Reading a nanobody interface on an archaeal editing domain

A tyrosine sits on one of the strands that form our binding site, among serines, threonines and small hydrophobic residues. The target is an archaeal protein containing a threonyl-tRNA synthetase editing domain, and the binder is a nanobody. All structures and outcomes here come from computational predictions of the interface, not from measurements.

Target sequence: MKMLLVHCDYFSYLTTQRTKVAEEIASGCKSCAIKDALVIFVTAEKYDAENPSKVVGKGIEEIISKAKQLGVKNLVIFPFVHLSEQVSDSDVAMGIMEELHERLRSLGYSVDKAPFGWEKVFSLTSKGHPLAESSRTIRP

Starting nanobody: EVQLVESGGGLVQAGESLRLSCAASGSTSNILQSGWYRQPPGKQREGVAAITANGVTLYAESVKGRFAISKANAKNTVYLQMNSLRPEDTAVYYCKVLTPSGSYWGQGTQVTVSS

Structure prediction before any mutation:
């Protein structure tokens, strides 16, 4: 699993069109507008299918470590297949995104999960400090 | 609570322009994002454009460079300027606002573009 973490001054998106693998969402559309957020762009990889829960557990540790370092309570999980050429099957990716969402919420964070399999237009303003942007590669 | 009233829909020829308006009333001080969605005949609703409280604009690729979203905060009104209209832009257009308590929708306005 690969993650790009961006501490944003502002982040927003809206869904535009569904794909064949789109998850069902209420009303057929979703949008987000949030200030002072840690946005996590997530690519589930083929290797993650070996032990998805272990990959999620390691991912949670990295996310909460960064969130605590930055003092951020607002999180966005953003499915983003472009961090790897070794992308997982969609069911594995959806499961990882859902487990990340559920577990981070249970830890007391405000978490938005962008819909999997939807085309989305987004805008971000990075905070631009030395810790604002980081990446992680996580293996089972 | 927010009430939305859309106007400016109609029948036009391809290449013509329309301006949609969405007037918001009620508890409008906490609007995070205002936007336009459309539902083409026999298709699902799709996002067209949005504007955030701080003025950031977002556009679907299919309308970029042809449509412009704007707001008049003093009037609590959001506009969609639709230029160079195509038959593919034919849809019911819905105004949407996002608040901390949830989303609110207008009733929709029909836009029909004939070739």
């Amino acid at each position: 699993m690969k993650m790009l973490l961006v501490h944003c001054d502002y982040f927003s998106y809206l869904t535009t069109q569904r794909t064949k693998v789109a998850e069902e969402i209420a009303s057929g559309c979703k949008s987000c507008a949030i200030k002072d957020a840690l946005v996590i762009f997530v690519t589930a990889e083929k290797y993650d299918a070996e032990n998805p829960s272990k990959v999620v557990g390691k991912g949670i540790e990295e996310i909460i470590s960064k969130a605590k370092q930055l003092g951020v309570k607002n999180l966005v999980i953003f499915p983003f297949v472009h961090l790897s050429e070794q992308v997982s099957d969609s069911d594995v990716a959806m499961g990882i995104m859902e487990e990340l969402h559920e577990r981070l919420r249970s830890l007391g964070y405000s978490v938005d999960k962008a819909p999997f399999g939807w085309e989305k237009v987004f805008s971000l303003t990075s905070k631009g400090h030395p810790l604002a942007e980081s990446s992680r590669t996580i293996r089972p | 609570e927010v009430q939305l009233v859309e106007s400016g829909g109609g029948l036009v020829q391809a290449g013509e322009s329309l301006r949609l308006s969405c007037a918001a009333s009620g508890s409008t001080s906490n609007i995070l994002q205002s936007g336009w969605y459309r539902q083409p005949p026999g298709k699902q609703r799709e996002g067209v454009a949005a504007i955030t409280a701080n003025g950031v604009t977002l556009y679907a690729e299919s309308v970029k460079g042809r449509f412009a979203i704007s707001k008049a905060n003093a009037k609590n009104t959001v506009y969609l300027q639709m230029n160079s209209l195509r038959p593919e832009d034919t849809a019911v257009y819905y105004c949407k606002v996002l608040t901390p308590s949830g989303s609110y929708w207008g009733q929709g306005t029909q836009v029909t573009v004939s070739s």

Residues are numbered sequentially along each chain, not by an antibody scheme. Every swap is in the binder, and each mutant is compared with the parent, the best design so far.

Binder Leu58, in CDR2, rests against the target's Ser12, Tyr13, Val121, Phe122 and Ser123. Say we engineer Leu58Tyr into the binder. Is the prediction a gain, a loss or no real change in binding? A large loss. The mutant cannot be placed reliably on the target, so its contacts are unknown. A rigid ring may be too big for this spot.

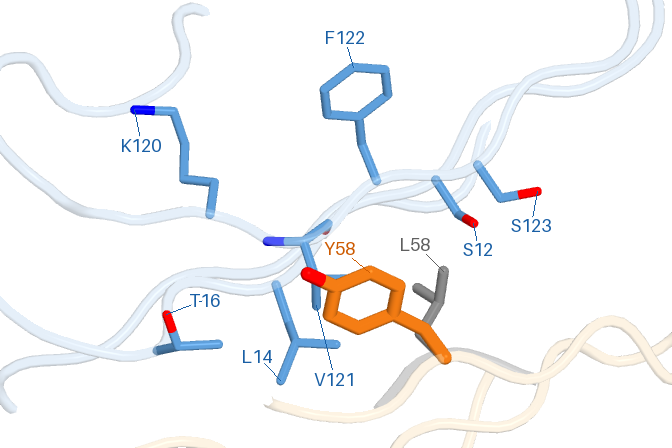
Leu58Tyr overlaid on the parent's pose near target Ser12, Leu14 and Val121 to Ser123, with the old side chain gray, the new one orange and target residues blue. Here and below, any dashes link polar atoms that lie close in one sampled model; the description keeps to bonds found in a majority of the models.

In CDR1, binder Gln33 hydrogen-bonds to target Ser31, while Ala53 in CDR2 grazes target Tyr10. May I ask whether Gln33Leu with Ala53Phe is bad news for predicted binding? Yes, it is bad news. No trustworthy pose emerges, and the pairing leaves neither swap individually to blame.

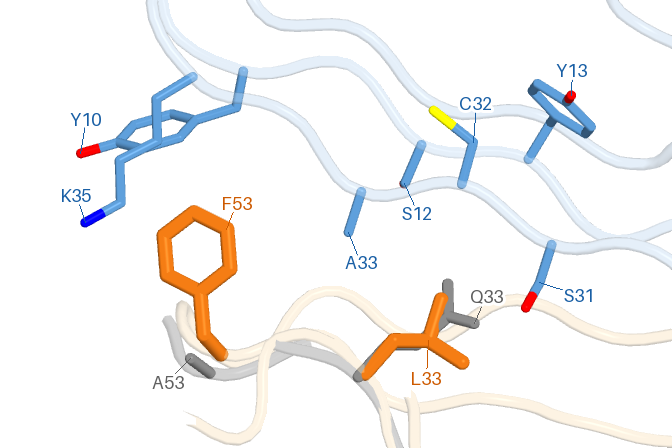
Gln33Leu and Ala53Phe with target Tyr10, Ser12, Ser31, Ala33 and Lys35.

Binder Lys96, in CDR3, also hydrogen-bonds to target Ser31. Is Lys96Ile predicted to strengthen or weaken binding? To strengthen it, and this mutant becomes the parent. The isoleucine makes no lasting target contact, but other residues shift. Binder Leu32 now meets target Ala33 and Lys35, and binder Gln33 trades target Ser31 for Ser12. Binder Gly47 loses its backbone bond to target Thr16, and binder Asn54 eases off target Tyr10. Perhaps removing a long, charged side chain lets the nanobody settle more comfortably.

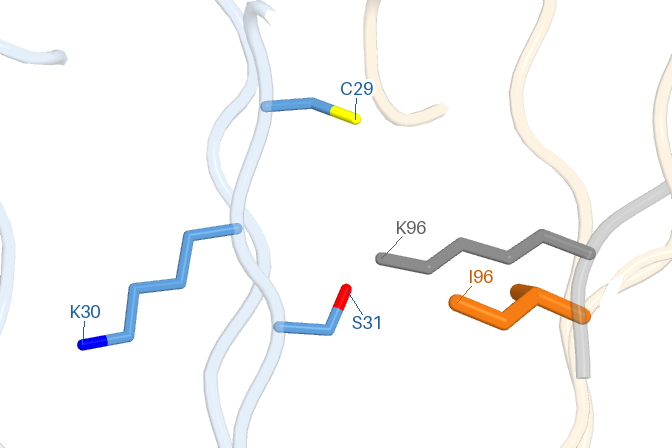
Lys96Ile with target Cys29, Lys30 and Ser31.

Besides touching target Ala33 and Lys35, binder Leu32 in CDR1 hydrogen-bonds through its backbone to target Tyr10. Suppose we introduce Leu32Tyr. Should we expect gain, loss or little change? A large predicted loss. The backbone bond survives, but the packing on Ala33 and Lys35 disappears, and binder Leu58 loses touch with target Leu14. The flat ring apparently cannot sit where the branched leucine does.

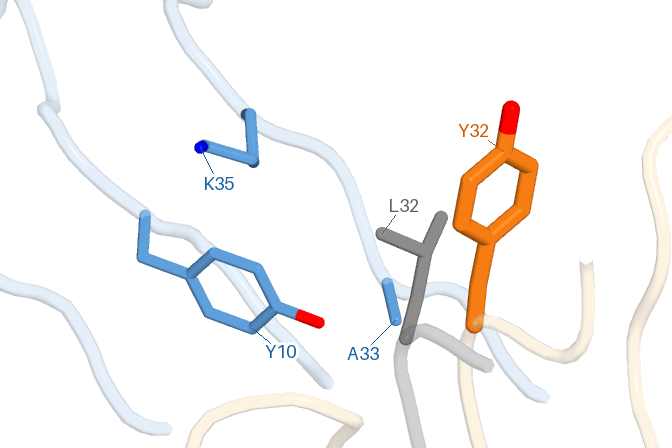
Leu32Tyr with target Tyr10, Ala33 and Lys35.

Binder Asn54, in CDR2, now only brushes target Tyr10. Would Asn54Tyr be bad news for modelled binding? Yes, it would. The new ring does lie against Tyr10, so the contacts do not explain the decline. An added contact need not mean a better design.

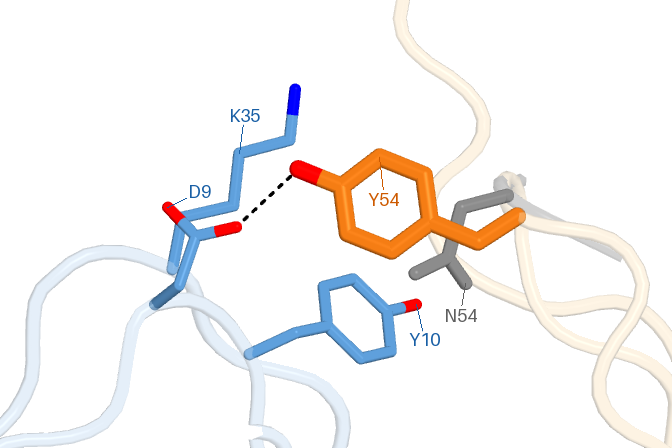
Asn54Tyr with target Asp9, Tyr10 and Lys35.

Nearby in CDR2, binder Thr52 leans on target Tyr10. Is Thr52Asn predicted to strengthen or weaken binding? To strengthen it, so the swap is carried forward. Asparagine keeps the contact, and binder Ala53 and Asn54 close in on Tyr10 too. Asparagine often suits tight turns, and it may help this loop curl around the ring.

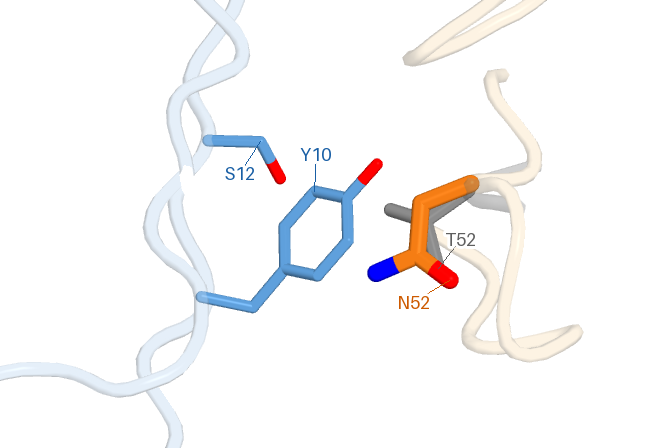
Thr52Asn with target Tyr10 and Ser12.

In this parent, binder Gln33 hydrogen-bonds to target Ser12 and touches target Ala33. Say we make Gln33Leu by itself. Gain, loss or no real change in predicted binding? A gain, and we have a new parent. Leucine gives up the hydrogen bond and packs against both residues. Binder Glu46 reaches target Thr16 and binder Ala50 reaches target Leu14, although binder Ala53 and Asn54 draw back from Tyr10, and Leu58 from Leu14. A nonpolar side chain seems to suit this patch of small residues. The earlier pair containing this swap had a different parent as well as Ala53Phe, so context may matter.

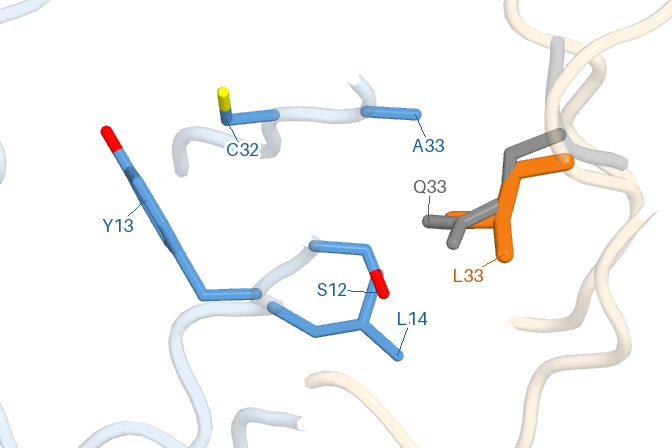
Gln33Leu with target Ser12, Tyr13, Leu14, Cys32 and Ala33.

Binder Leu32 still has its backbone bond to target Tyr10 and its packing on target Ala33 and Lys35. Is Leu32Tyr bad news for predicted binding in this parent? Yes, very bad news. Again the residue keeps only its backbone bond. Binder Leu58 regains target Leu14, but the recently gained packing on target Ser12, Thr16 and Leu14 by binder Leu33, Glu46 and Ala50 is lost. The poor fit seems to spread along the interface.

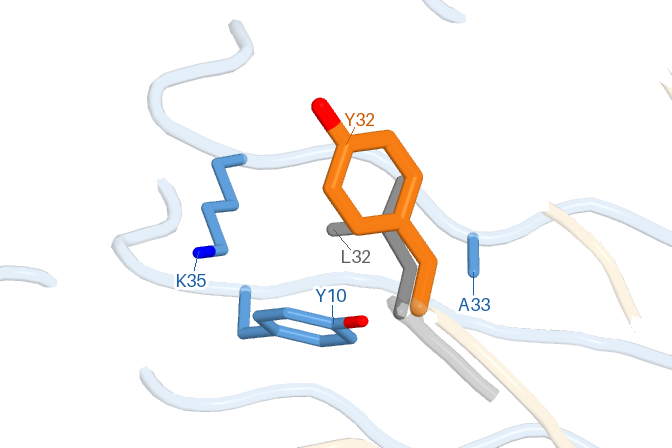
Leu32Tyr, beside binder position 33's leucine background, with target Tyr10, Ala33 and Lys35.

Binder Ala53 is just within reach of target Tyr10. Is Ala53Phe alone predicted to strengthen or weaken binding? Neither; predicted binding stays about the same, and the parent stands. The ring lies against target Tyr10 and Lys35, and binder Asn52 gains a hydrogen bond to Tyr10, but binder Leu33 slips off target Ser12. These changes may simply cancel.

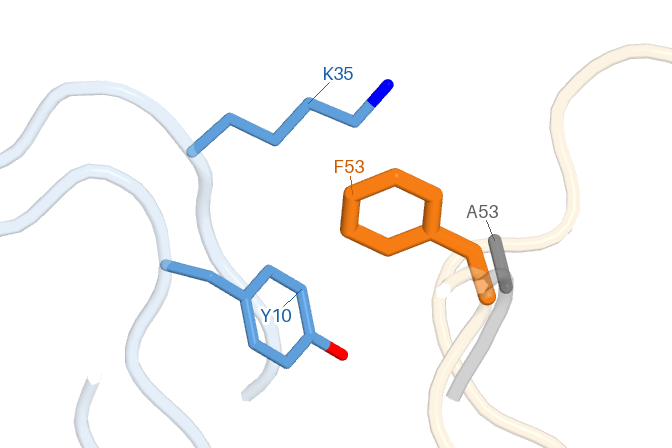
Ala53Phe with target Tyr10 and Lys35.

Consider binder Leu32 again, nestled against target Ala33 and Lys35. Say we engineer Leu32Phe, a ring without tyrosine's hydroxyl. Is a gain, a loss or no real change predicted? A large loss. The backbone bond to target Tyr10 holds, but the side-chain packing goes, along with the same contacts of binder Leu33, Glu46 and Ala50. That points to the ring itself as the trouble.

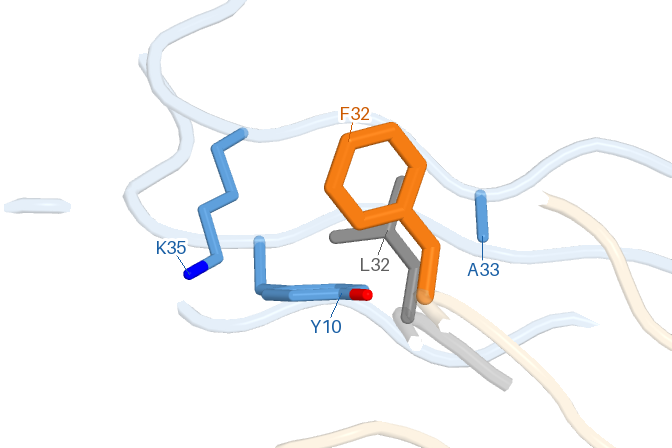
Leu32Phe with target Tyr10, Ala33 and Lys35.

Binder Leu58 currently sits on target Val121, Phe122 and Ser123. May I ask whether Leu58Phe is bad news for computed binding? Yes, and by a wide margin. The ring keeps those partners and adds target Ser12 and Leu14. However, binder Leu33 leaves target Ser12, and framework Tyr37 of the binder loses its hydrogen bonds to target Ser31 and the backbone of Thr15. The extra bulk may prop the two surfaces apart.

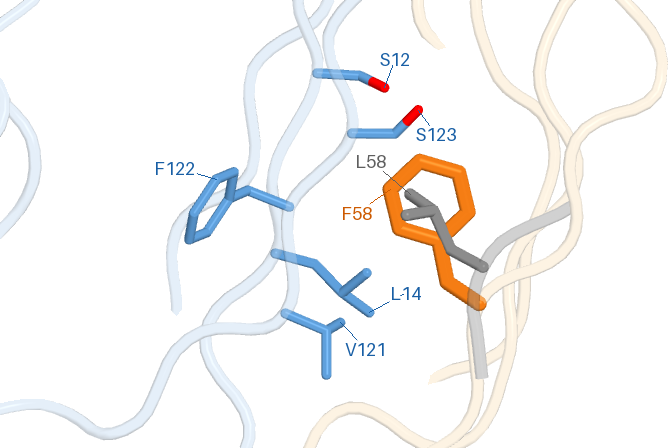
Leu58Phe with target Ser12, Leu14, Val121, Phe122 and Ser123.

Next door, binder Tyr59 makes only glancing contact with target Val121. Is Tyr59Phe predicted to strengthen or weaken binding? Neither, and the swap is not kept. Phenylalanine is just as peripheral, which suggests the hydroxyl does little for this interface.

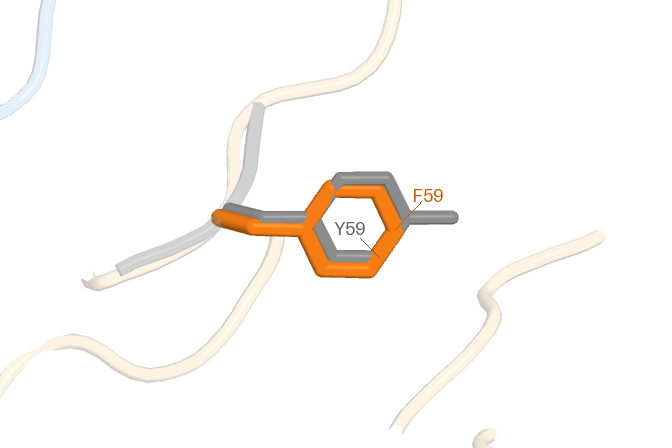
Tyr59Phe, with no target residue close enough to be drawn.

Binder Leu32 packs against target Ala33 and Lys35, and binder Leu33 against target Ser12 and Ala33. Suppose we combine Leu32Phe and Leu33Phe. Gain, loss or no real change in the prediction? A large loss. Phe32 keeps Ala33 but misses Lys35, while Phe33 adds target Ser31. Binder Leu58 picks up target Leu14 as binder Ala50 loses it, and binder Leu98 comes off target Ala33. Leu32Phe alone is very costly, so we cannot judge Leu33Phe separately.

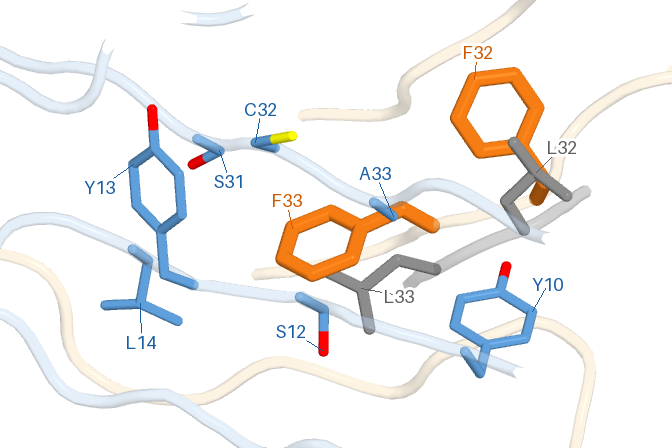
Leu32Phe and Leu33Phe with target Tyr10, Ser12, Ser31, Cys32 and Ala33.

Binder Asn54 and Tyr59 only skim target Tyr10 and Val121, respectively. Is Asn54Asp with Tyr59Ile bad news for predicted binding? No, it is good news, and both swaps enter the parent. Asp54 packs on Tyr10 despite lying near the like charge of target Asp9, and Ile59 stays marginal. Binder Ala53 now packs on Tyr10 and hydrogen-bonds to it through its backbone, while binder Leu58 gains target Tyr13. CDR2 may be better seated, but neither swap can claim the credit alone.

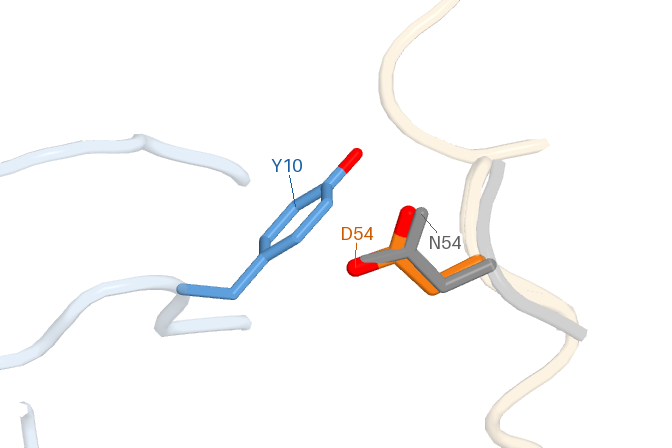
Asn54Asp, from the mutant that also carries Tyr59Ile, with target Tyr10.

Binder Asp54 thus rests on target Tyr10, close to target Asp9. Is Asp54Trp, which removes the charge, predicted to strengthen or weaken binding? To weaken it. Tryptophan spreads over target Tyr10, Ala33, Ile34 and Lys35, and binder Tyr37, Asn52 and Leu58 gain contacts with target Thr15 or Ser12. Yet binder Leu32 loses both its backbone bond and its packing. The large ring seems to usurp that leucine's place, a poor trade.

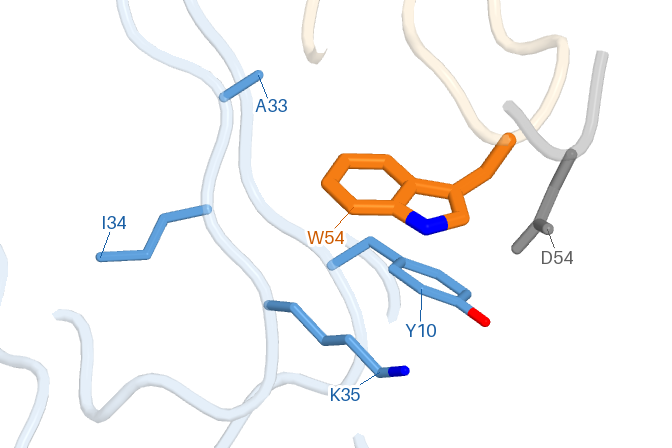
Asp54Trp with target Tyr10, Ala33, Ile34 and Lys35.

Binder Leu58 now lies against target Tyr13, Val121, Phe122 and Ser123. Say we engineer Leu58Arg. Is the prediction a gain, a loss or no real change? A large loss, with no dependable pose to inspect. Arginine is long and charged, and like the aromatic replacements it probably fits poorly in a space that suits leucine.

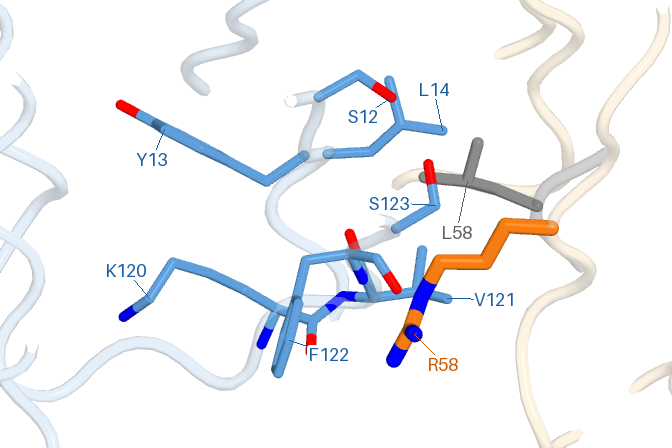
Leu58Arg overlaid on the parent's pose near target Ser12, Tyr13, Leu14 and Lys120 to Ser123.

Binder Leu33 touches target Ser12 and Ala33, and binder Ala53 holds target Tyr10 by packing and a backbone bond. Would Leu33Ile with Ala53Ile be bad news for modelled binding? Yes, very bad news. The pose becomes too uncertain to read. Isoleucine branches close to the backbone and might crowd either position, but we cannot tell which.

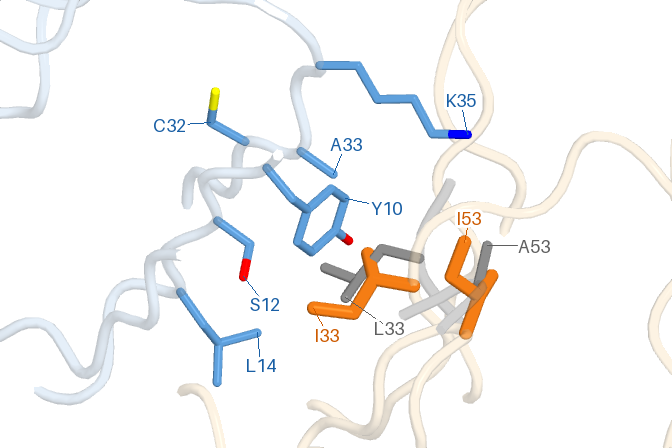
Leu33Ile and Ala53Ile with target Tyr10, Ser12, Leu14, Ala33 and Lys35.

The best design overall carries Gln33Leu, Thr52Asn, Asn54Asp, Tyr59Ile and Lys96Ile. It is predicted to bind far better than the starting nanobody, and its interface is modelled with confidence.

Final nanobody: EVQLVESGGGLVQAGESLRLSCAASGSTSNILLSGWYRQPPGKQREGVAAINADGVTLIAESVKGRFAISKANAKNTVYLQMNSLRPEDTAVYYCIVLTPSGSYWGQGTQVTVSS

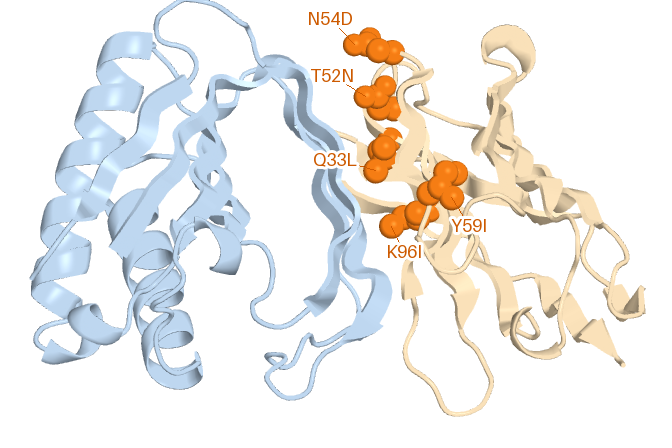
The whole final complex, with the target pale blue, the binder pale orange and the side chains that differ from the start as orange spheres.

What does this target want from a binder? The predictions favor leucine at binder position 32 against target Ala33 and Lys35, at 33 against target Ser12 and Ala33, and at 58 against target Tyr13 and Val121 to Ser123. Around target Tyr10 they favor compact CDR2 residues: Asn52, Ala53 and Asp54, the last tested only alongside Ile59. At binder position 96 they prefer isoleucine to lysine, even at the cost of a hydrogen bond.

The rest of the modelled interface rests on residues that were never varied. Binder Tyr37 packs on target Leu14 and Cys29 and hydrogen-bonds to Thr15, Lys30 and Ser31. Binder Glu46 and Gly47 hold target Thr15 to Gln17, binder Ala50 covers target Leu14, binder Leu98 covers target Ser31 to Ala33, and binder Arg45 and Trp105 meet target Cys29.

The predictions argue against aromatic rings at binder positions 32, 54 and 58, arginine at 58, and paired isoleucines at 33 and 53. Phenylalanine at 53 or 59 is tolerated without clear benefit. Above all, they favor side chains that fit without dislodging their neighbors over larger ones that merely touch more of the target.